Scientist: What is the target?

Colleague: An anti-sigma factor antagonist from Nocardia, possibly just one domain of it. The site is a mostly helical patch where hydrophobic and charged side chains mix.

Scientist: The target's sequence is MYTSVMYGGGEEMSVLVDDNGLSVEVDRTGGALVISAHGDVDAMTADQLQSVLDRMSEAFEDADQAAPVIDLSGVGFLGSAGLSVLHAAATTVTPRRLRVVASGAAKRVIQVTGLDRMVSVYDDLASAGVGVR

The starting binder is an antibody Fv, numbered sequentially along each chain: VH: EVQLVQSGAEVKKPGSSVKVSCKASGYIPGFSFMHWVRQAPGQSLEWIGYIEPGSGQTDYNQKFKNRATLTVDNPTNTAYMELSSLRSEDTAFYYCVNQIGYSDYWGQGTLVTVSS VL: DIQLTQSPSTLSASVGDRVTITCRASESISDDDGNGLTWFQQKPGKAPKLLMYAGDVLQSGVPSRFSGSGSGTEFTLTISSLQPDDFATYYCQQRTSTTDSFGQGTKVEVK

The predicted pose of the binder on its target:
Amino acid sequence: MYTSVMYGGGEEMSVLVDDNGLSVEVDRTGGALVISAHGDVDAMTADQLQSVLDRMSEAFEDADQAAPVIDLSGVGFLGSAGLSVLHAAATTVTPRRLRVVASGAAKRVIQVTGLDRMVSVYDDLASAGVGVR
Amino acid sequence: EVQLVQSGAEVKKPGSSVKVSCKASGYIPGFSFMHWVRQAPGQSLEWIGYIEPGSGQTDYNQKFKNRATLTVDNPTNTAYMELSSLRSEDTAFYYCVNQIGYSDYWGQGTLVTVSS
Amino acid sequence: DIQLTQSPSTLSASVGDRVTITCRASESISDDDGNGLTWFQQKPGKAPKLLMYAGDVLQSGVPSRFSGSGSGTEFTLTISSLQPDDFATYYCQQRTSTTDSFGQGTKVEVK
């Protein structure tokens, strides 16, 4: 398991990358916690995504904060291990509803498996309510 | 492959309630949804609702929302559908359906007969 | 609620025939990324059996003579060459984020 943290201008930004090419960025753009994944989320990489969510546990558990956003627009493959991570996150944020940005294959998997019954799915960050300046 | 075994047939009087059980066995990977569907003899399928066992989240067909209650007992992997205020129109086969990923697994069905 | 209407309600056919069953939805159930339309086969006295999901994806173990197509509000199930095992009732089902519904069924019977 590899962990890499990079700070961008303005808000704190964290990047977690492992040998299988998944990168995970954390950003508070627009007043909401946004966790962005790039690459594949499968049995080899899902623990990396889970570990980032665990580090952000206060944002997922604190009902006074806006519901977190998980941005999967950069995810090419979303396997059952990744779906389990999203399901656990959706349960943790209750009674708020987890927001997920997805398109293409990842969106199709979320819809066919019924995960969209547990989370709100959006085409982009703007439609998810993340501020655009 | 998951296997679903439902409780036996029931004969009920109008105005009473019925509770049908559905025990899941075998490998159940990841999250899933347990649906309940009924079919009156010789008629089409009718969706009642679902429960997500991990969170307990439910949703119901509007037709049944005030009479149906879906629950789970996770330690025994058993789902329950309770239907109250029974009428003769509720006579049907009741199926549990476990949606796991792309696949649906059906129980054998439970005949509930409502007659005076 | 999304209502599904199948046509025809009953279809008489012979072994070897090409059979087409249509399912129409009261509002669109697909977008650019996919759909939640599912097809089932049911024989008398048995629970329904999954044939296809996502409109056109064949369930494992289902013969290749079954195919699906369609999008938006109109979907079809096609049996390219009807076999004796295919005489049954066929249902479409949709799964949106909050509700499911079924078509009324299409009975395929011996001519």
């Amino acid at each position: 398991m590899y962990t890499s943290v990079m700070y961008g201008g303005g808000e704190e930004m964290s990047v977690l990358v492992d040998d299988n090419g998944l990168s995970v960025e954390v950003d508070r753009t627009g007043g909401a916690l946004v966790i962005s994944a790039h690459g594949d989320v499968d049995a080899m990489t899902a623990d990396q995504l889970q570990s980032v969510l665990d580090r952000m546990s206060e944002a997922f558990e604190d009902a006074d904060q806006a519901a977190p956003v998980i941005d999967l627009s950069g995810v090419g493959f979303l396997g059952s291990a990744g779906l389990s991570v999203l399901h656990a996150a959706a349960t943790t944020v209750t009674p708020r509803r987890l927001r997920v940005v997805a398109s293409g294959a990842a969106k199709r998997v979320i819809q066919v498996t019924g995960l969209d019954r547990m989370v709100s799915v959006y085409d982009d960050l703007a439609s998810a309510g993340v501020g655009v300046r | 492959e998951v296997q679903l075994v439902q409780s036996g047939a029931e004969v009920k009087k109008p105005g009473s309630s019925v509770k049908v059980s559905c025990k899941a066995s075998g490998y159940i990977p990841g999250f899933s949804f347990m649906h309940w569907v009924r079919q009156a003899p010789g008629q089409s399928l009718e969706w009642i609702g679902y429960i997500e066992p991990g969170s307990g989240q439910t949703d119901y067909n509007q037709k049944f929302k005030n009479r149906a209650t879906l629950t789970v007992d996770n330690p025994t992997n058993t789902a329950y559908m309770e239907l109250s205020s029974l009428r003769s129109e509720d006579t049907a086969f009741y199926y549990c359906v476990n949606q796991i990923g792309y696949s649906d697994y059906w129980g054998q069905g439970t005949l509930v007969t409502v007659s005076s | 609620d999304i209502q599904l209407t199948q046509s025809p309600s009953t279809l008489s056919a012979s072994v070897g025939d090409r059979v087409t069953i249509t399912c129409r939805a009261s509002e669109s159930i697909s977008d650019d990324d996919g759909n939640g339309l599912t097809w089932f086969q049911q024989k008398p006295g048995k629970a329904p059996k999954l044939l296809m999901y996502a409109g056109d994806v064949l369930q494992s173990g289902v013969p290749s003579r079954f195919s699906g197509s369609g999008s938006g509000t109109e979907f079809t199930l096609t049996i390219s060459s009807l076999q004796p095992d295919d005489f049954a009732t066929y249902y479409c089902q949709q799964r949106t984020s909050t509700t499911d519904s079924f078509g009324q069924g299409t009975k395929v019977e011996v001519k």

How do they meet?

Colleague: Every structure and binding outcome here is computed, not measured. The heavy-chain loops cover the target's His87 and its stretch from Val112 to Met118, while light-chain aspartates pair with its Lys107 and Arg117.

Scientist: Would ordering heavy-chain p.Phe33Tyr + p.Ser55Asn give me a better binder?

Colleague: No, a far worse one is predicted. Heavy-chain Phe33 in CDR-H1 lies against the target's Gly114, Arg117 and Met118, while Ser55 in CDR-H2 only grazes Thr91 and Met118. The mutant has no reliable pose. An added hydroxyl may not fit there, but either change could be responsible.

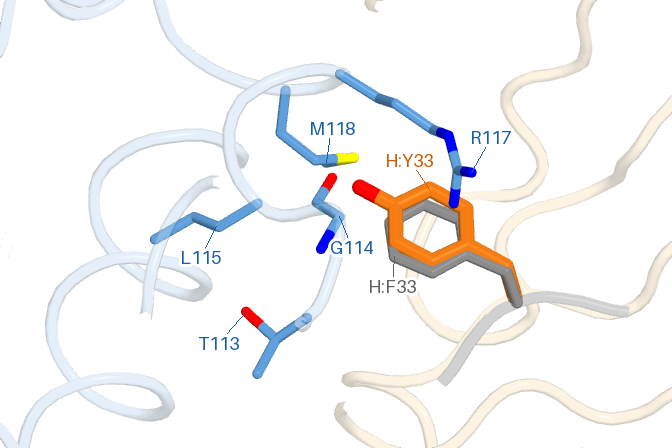
Heavy-chain p.Phe33Tyr, overlaid on the earlier pose near Gly114, Arg117 and Met118, with the old side chain gray, the new orange and target residues blue. The close-ups each come from a single predicted structure, whose polar contacts are dashed; the description keeps to bonds found in a majority of the models.

Scientist: Were the binder to carry light-chain p.Asn35Gly, how would it fare?

Colleague: Likely on par with the running best, still the starting design. Either residue at this CDR-L1 position just brushes the target's Val112. Light-chain Asp33 loses its hydrogen bond to the target's Gly104 backbone, apparently at little cost.

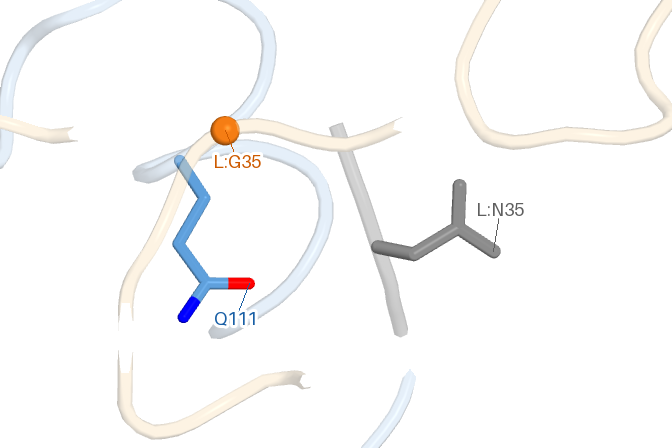
Light-chain p.Asn35Gly near the target's Gln111, with the old binder overlaid on the new pose.

Scientist: Would heavy-chain p.His35Trp + p.Glu52Tyr strengthen the grip?

Colleague: No, the predicted grip is far weaker. Heavy-chain His35 in CDR-H1 skims the target's Arg117, and Glu52 in CDR-H2 hydrogen-bonds to His87 and rests against it and Met118. With both enlarged, no convincing pose emerges, perhaps through crowding.

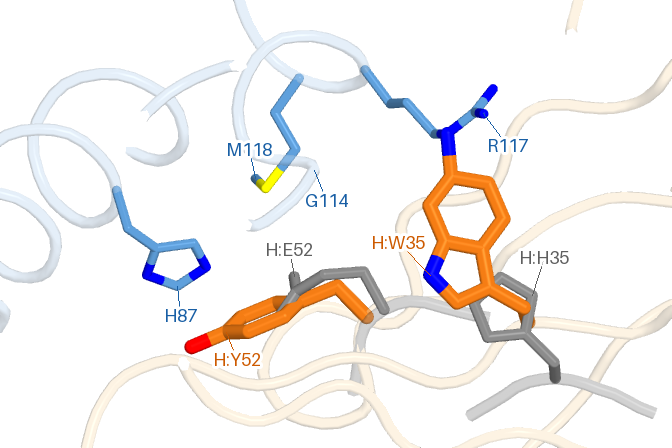
Heavy-chain p.His35Trp + p.Glu52Tyr with the target's His87, Gly114, Arg117 and Met118.

Scientist: Does heavy-chain p.Gln57Met + light-chain p.Gly36Leu disrupt association?

Colleague: No, it is predicted to promote association, and this mutant becomes the running best. In CDR-H2, methionine trades glutamine's hydrogen bond to the target's Arg117 backbone for packing against Arg117 and Met118. In CDR-L1, leucine reaches the target's Gln111 and Val112, where glycine makes no lasting contact. Heavy-chain Phe31 also shifts from the target's Leu83 to Met118. Burying more nonpolar surface plausibly helps, though the credit is shared.

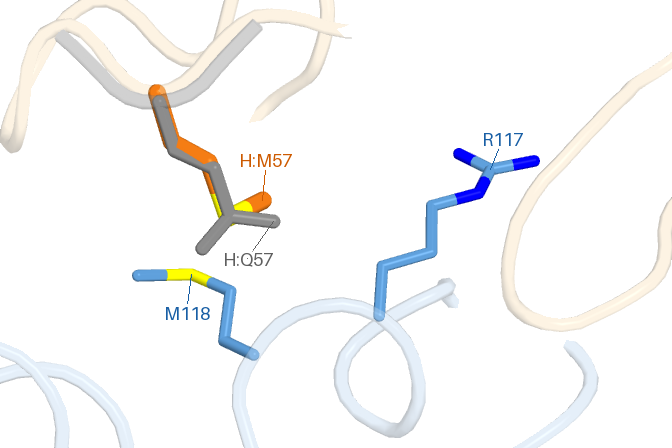
Heavy-chain p.Gln57Met beside the target's Arg117 and Met118.

Scientist: Is heavy-chain p.Phe31Trp + light-chain p.Asp100Ala a help, a hindrance or neither?

Colleague: Neither, by the prediction. In CDR-H1, tryptophan keeps phenylalanine's contacts with the target's His87 and Leu115, exchanging Met118 for Leu83. In CDR-L3, alanine gives up the salt bridge to the target's Arg117. That bridge may be dispensable, or the changes may offset each other.

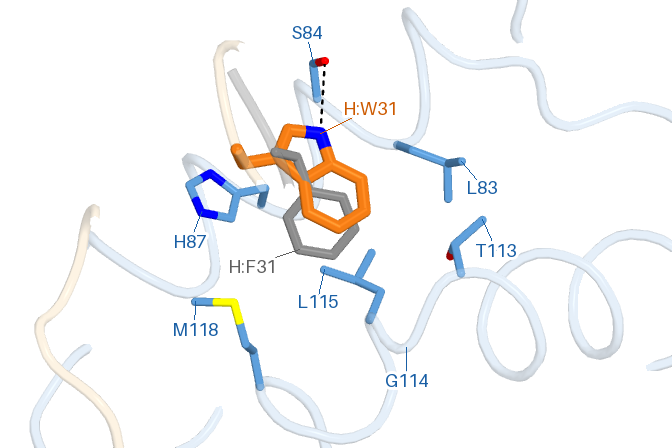
Heavy-chain p.Phe31Trp among the target's Leu83, His87, Leu115 and Met118.

Scientist: Would heavy-chain p.Tyr102Lys + light-chain p.Asp31Arg + p.Tyr53His give me a better binder?

Colleague: No, a worse one is expected. Lysine in CDR-H3 still touches the target's Val112, as tyrosine does. But light-chain position 31 in CDR-L1 loses its salt bridge to the target's Lys107 and its hydrogen bond to Gln111, and framework position 53 loses a faint contact with Val112. Added positive charge probably suits this basic patch poorly.

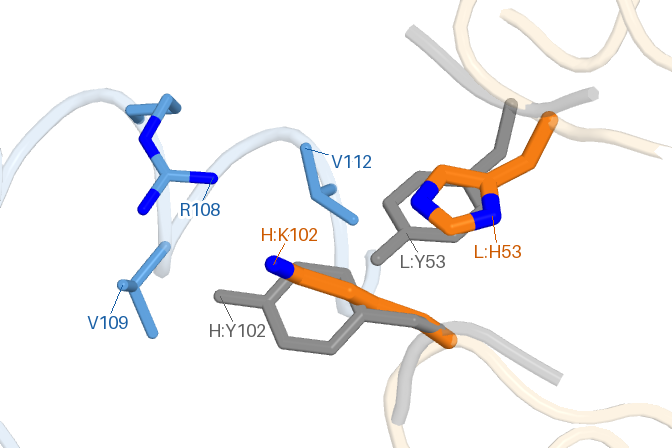
Heavy-chain p.Tyr102Lys + light-chain p.Tyr53His near the target's Arg108, Val109 and Val112.

Scientist: How would the binder fare with heavy-chain p.Glu52Thr + p.Met57Gln + p.Thr58Ser?

Colleague: Likely level with the running best. In CDR-H2, Thr52 lets go of the target's His87 and Gln57 of Arg117, though both touch Met118. Position 58 stays clear of the target. New contacts may compensate: heavy-chain Ser55 meets the target's Thr91, and the light-chain Thr96 backbone hydrogen-bonds to Arg117. Neither the glutamate nor the methionine seems essential.

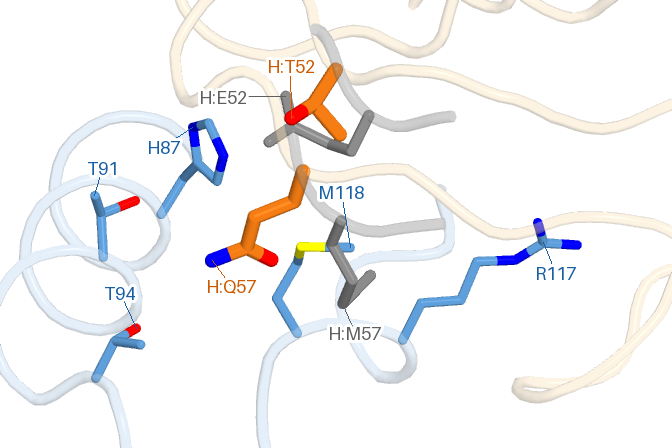
Heavy-chain p.Glu52Thr + p.Met57Gln with the target's His87, Thr91, Arg117 and Met118.

Scientist: Would heavy-chain p.Phe31Tyr + p.Tyr102Leu tighten the grip?

Colleague: No, it loosens greatly in the prediction. Heavy-chain Tyr31 swaps the target's Met118 for Leu83 and adds hydrogen bonds to Thr113 and the Leu115 backbone. Heavy-chain Leu102 meets the target's Thr113 instead of Val112. The contacts don't explain so large a drop, though burying a hydroxyl or losing the CDR-H3 ring could be costly.

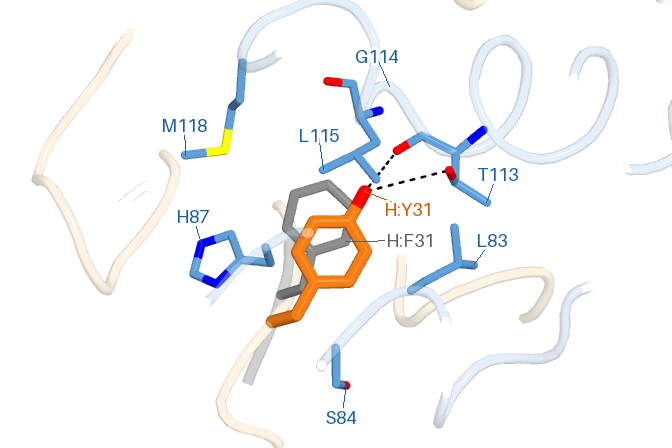
Heavy-chain p.Phe31Tyr among the target's Leu83, His87, Thr113 and Leu115.

Scientist: Does heavy-chain p.Gly54Ala + light-chain p.Asp33Trp + p.Leu36Ser disrupt association?

Colleague: Yes, the predicted association is weaker. Heavy-chain position 54 in CDR-H2 grazes the target's His87 either way. In CDR-L1, Trp33 replaces a salt bridge to the target's Lys107 with packing against Gly104, and the small, polar Ser36 loses leucine's hold on Gln111 and Val112. Either loss could matter.

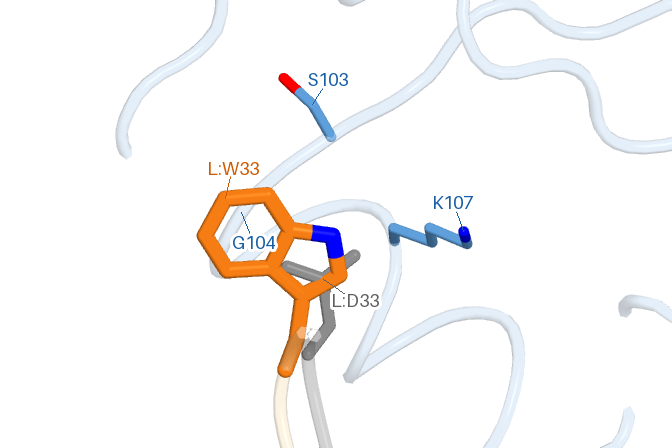
Light-chain p.Asp33Trp near the target's Ser103, Gly104 and Lys107.

Scientist: What is your verdict on heavy-chain p.Phe31His?

Colleague: Neither help nor hindrance, as modelled. Histidine keeps the target's His87, leaves Leu115 and Met118 for Ser80 and Leu83, and hydrogen-bonds to Ser84. A more polar ring seems able to recover what it loses by finding new partners.

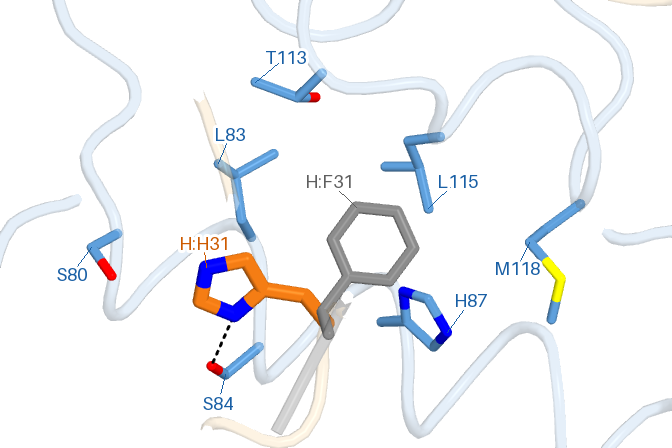
Heavy-chain p.Phe31His among the target's Ser80, Leu83, Ser84 and His87.

Scientist: Would ordering heavy-chain p.Met57Tyr + light-chain p.Ala54Leu get me a better binder?

Colleague: No, a much worse one is predicted, with no dependable pose. Flexible heavy-chain Met57 lies along the target's Arg117 and Met118, and light-chain Ala54 in CDR-L2 just reaches Arg108. Either bulkier replacement may lack room.

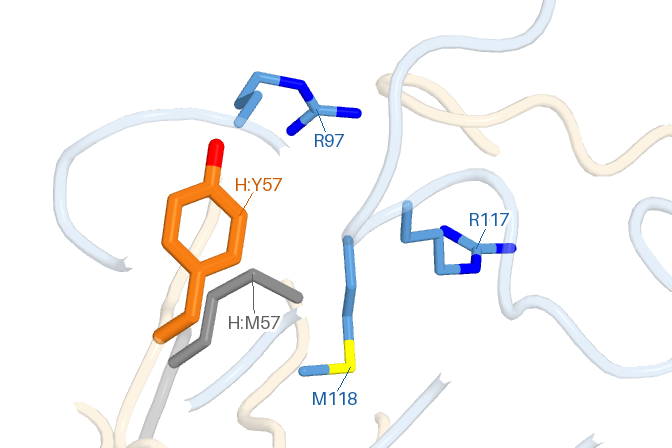
Heavy-chain p.Met57Tyr near the target's Arg97, Arg117 and Met118.

Scientist: How would heavy-chain p.Phe31Asp + light-chain p.Asp33Gly + p.Asp56Phe compare with the running best?

Colleague: Likely far worse, and the pose is uncertain. Heavy-chain Asp31 puts a charge where a ring meets the target's Leu115 and Met118, which is plausibly costly. Light-chain Gly33 also cannot pair with the target's Lys107, while light-chain Asp56 in CDR-L2 has no stable contact to lose.

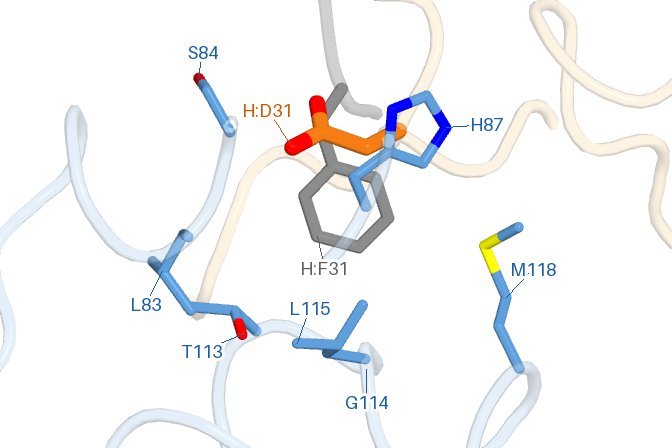
Heavy-chain p.Phe31Asp, overlaid on the earlier pose near the target's His87, Leu115 and Met118.

Scientist: Would heavy-chain p.Gly101Leu strengthen the grip?

Colleague: Yes, it strengthens predicted binding and joins the running best. This CDR-H3 glycine scarcely reaches the target's Val112 and Thr113, whereas leucine extends to Ser80. Heavy-chain Phe31 loses the target's Met118, yet the lone change still pays, possibly by filling spare space or steadying the loop.

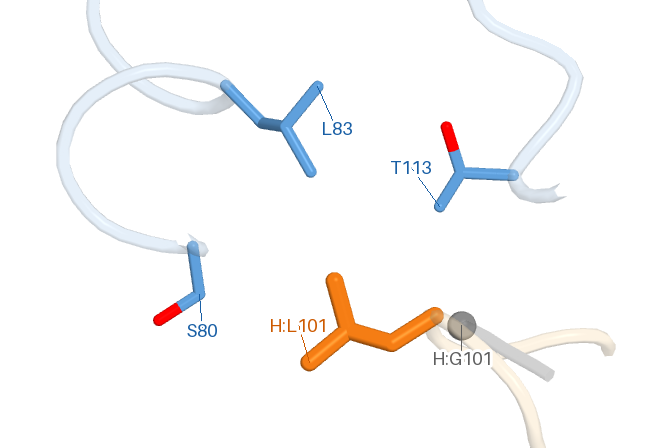
Heavy-chain p.Gly101Leu with the target's Ser80, Leu83 and Thr113.

Scientist: Does light-chain p.Arg95Glu disrupt association?

Colleague: Yes, severely, in the prediction. This CDR-L3 arginine makes only glancing contact with the target's Arg117, and glutamate forms a salt bridge with it. That looks favorable, so the contacts don't account for the result. The arginine may support the binder's own loops.

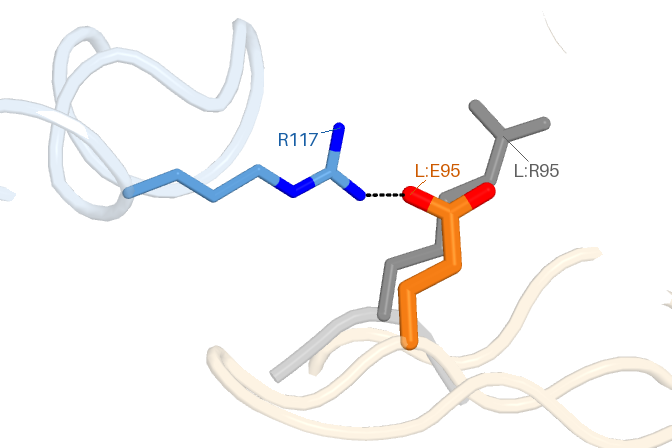
Light-chain p.Arg95Glu beside the target's Arg117.

Scientist: Is heavy-chain p.Gly30Thr + p.Glu52Ser + light-chain p.Asn35Gly a help or a hindrance?

Colleague: A predicted help, and all three enter the running best. Heavy-chain Thr30 in CDR-H1 brushes the target's His87, as glycine does. Heavy-chain Ser52 gives up His87 and only skims Met118, while light-chain Gly35 now grazes the target's Arg108. Heavy-chain Phe31 regains the target's Met118, but other contacts go, including light-chain Asp33's salt bridge and heavy-chain Leu101's contact with Ser80. The gain has no obvious source in the contacts.

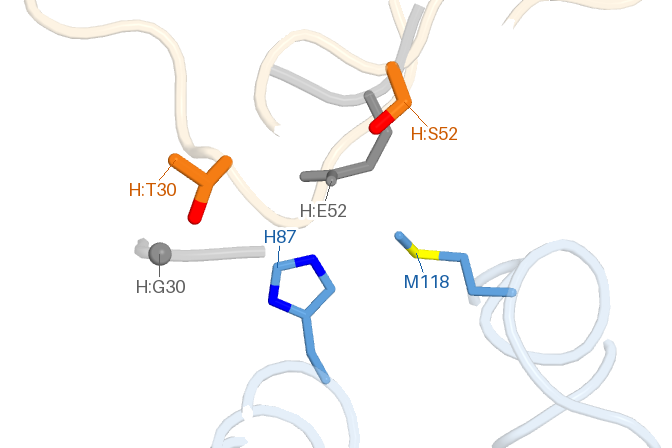
Heavy-chain p.Gly30Thr + p.Glu52Ser near the target's His87 and Met118.

Scientist: Would ordering heavy-chain p.Gln99His give me a better binder?

Colleague: No, a far worse one is expected. This CDR-H3 glutamine hydrogen-bonds to the target's Val112 backbone and Arg117. Histidine makes neither bond, and heavy-chain Phe31 slips off the target's Leu115 and Met118. New hydrogen bonds to the target's His87 don't compensate. The amide's reach and geometry appear to matter.

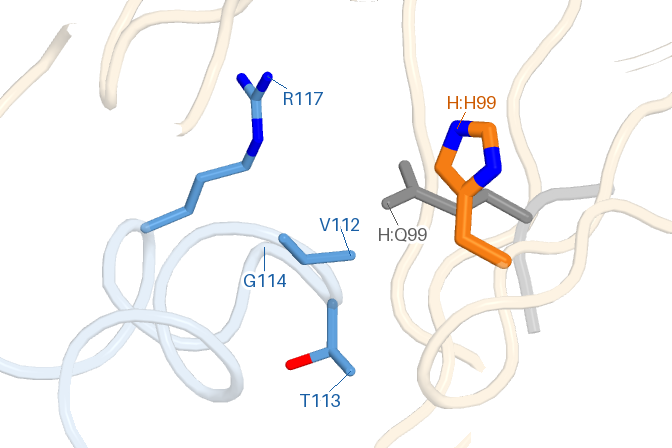
Heavy-chain p.Gln99His with the target's Val112, Thr113, Gly114 and Arg117.

Scientist: Which design is best overall?

Colleague: The one carrying heavy-chain p.Gly30Thr + p.Glu52Ser + p.Gln57Met + p.Gly101Leu and light-chain p.Asn35Gly + p.Gly36Leu. It is predicted to bind far better than the start, with a confidently modelled interface.

Its sequence is VH: EVQLVQSGAEVKKPGSSVKVSCKASGYIPTFSFMHWVRQAPGQSLEWIGYISPGSGMTDYNQKFKNRATLTVDNPTNTAYMELSSLRSEDTAFYYCVNQILYSDYWGQGTLVTVSS VL: DIQLTQSPSTLSASVGDRVTITCRASESISDDDGGLLTWFQQKPGKAPKLLMYAGDVLQSGVPSRFSGSGSGTEFTLTISSLQPDDFATYYCQQRTSTTDSFGQGTKVEVK

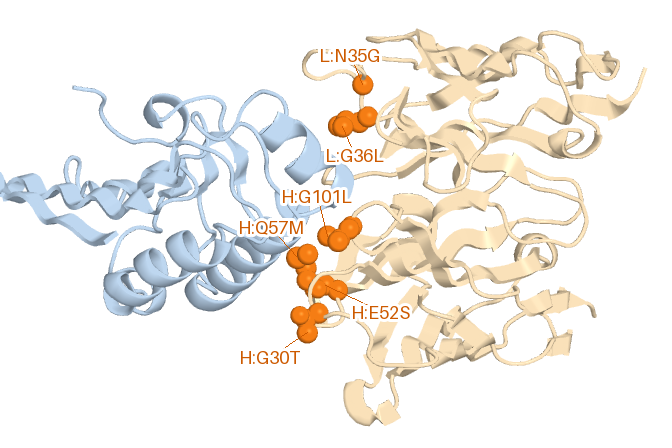
The final complex, with the target pale blue, the binder pale orange and side chains differing from the start as orange spheres.

Scientist: So what does this target want from a binder?

Colleague: The predictions favor rings at heavy-chain 31 and 33 over the target's His87 and Gly114 to Met118, with phenylalanine at both, though histidine and perhaps tryptophan also serve at 31. They favor heavy-chain Gln99 for its hydrogen bonds, and heavy-chain Leu101 and Tyr102 around the target's Val112 and Thr113. Light-chain Leu36 and Asp31 appear to suit the target's Gln111 and Lys107 respectively, and heavy-chain 52 can be small.

They argue against replacing heavy-chain Gln99 with histidine or light-chain Arg95 with glutamate. Less certainly, since these come from combined changes, they disfavor tyrosine at heavy-chain 31, 33, 52 or 57, a negative charge at heavy-chain 31, and positive charge facing the target's Lys107 and Arg108. An extra hydrogen bond or salt bridge alone does not ensure better predicted binding.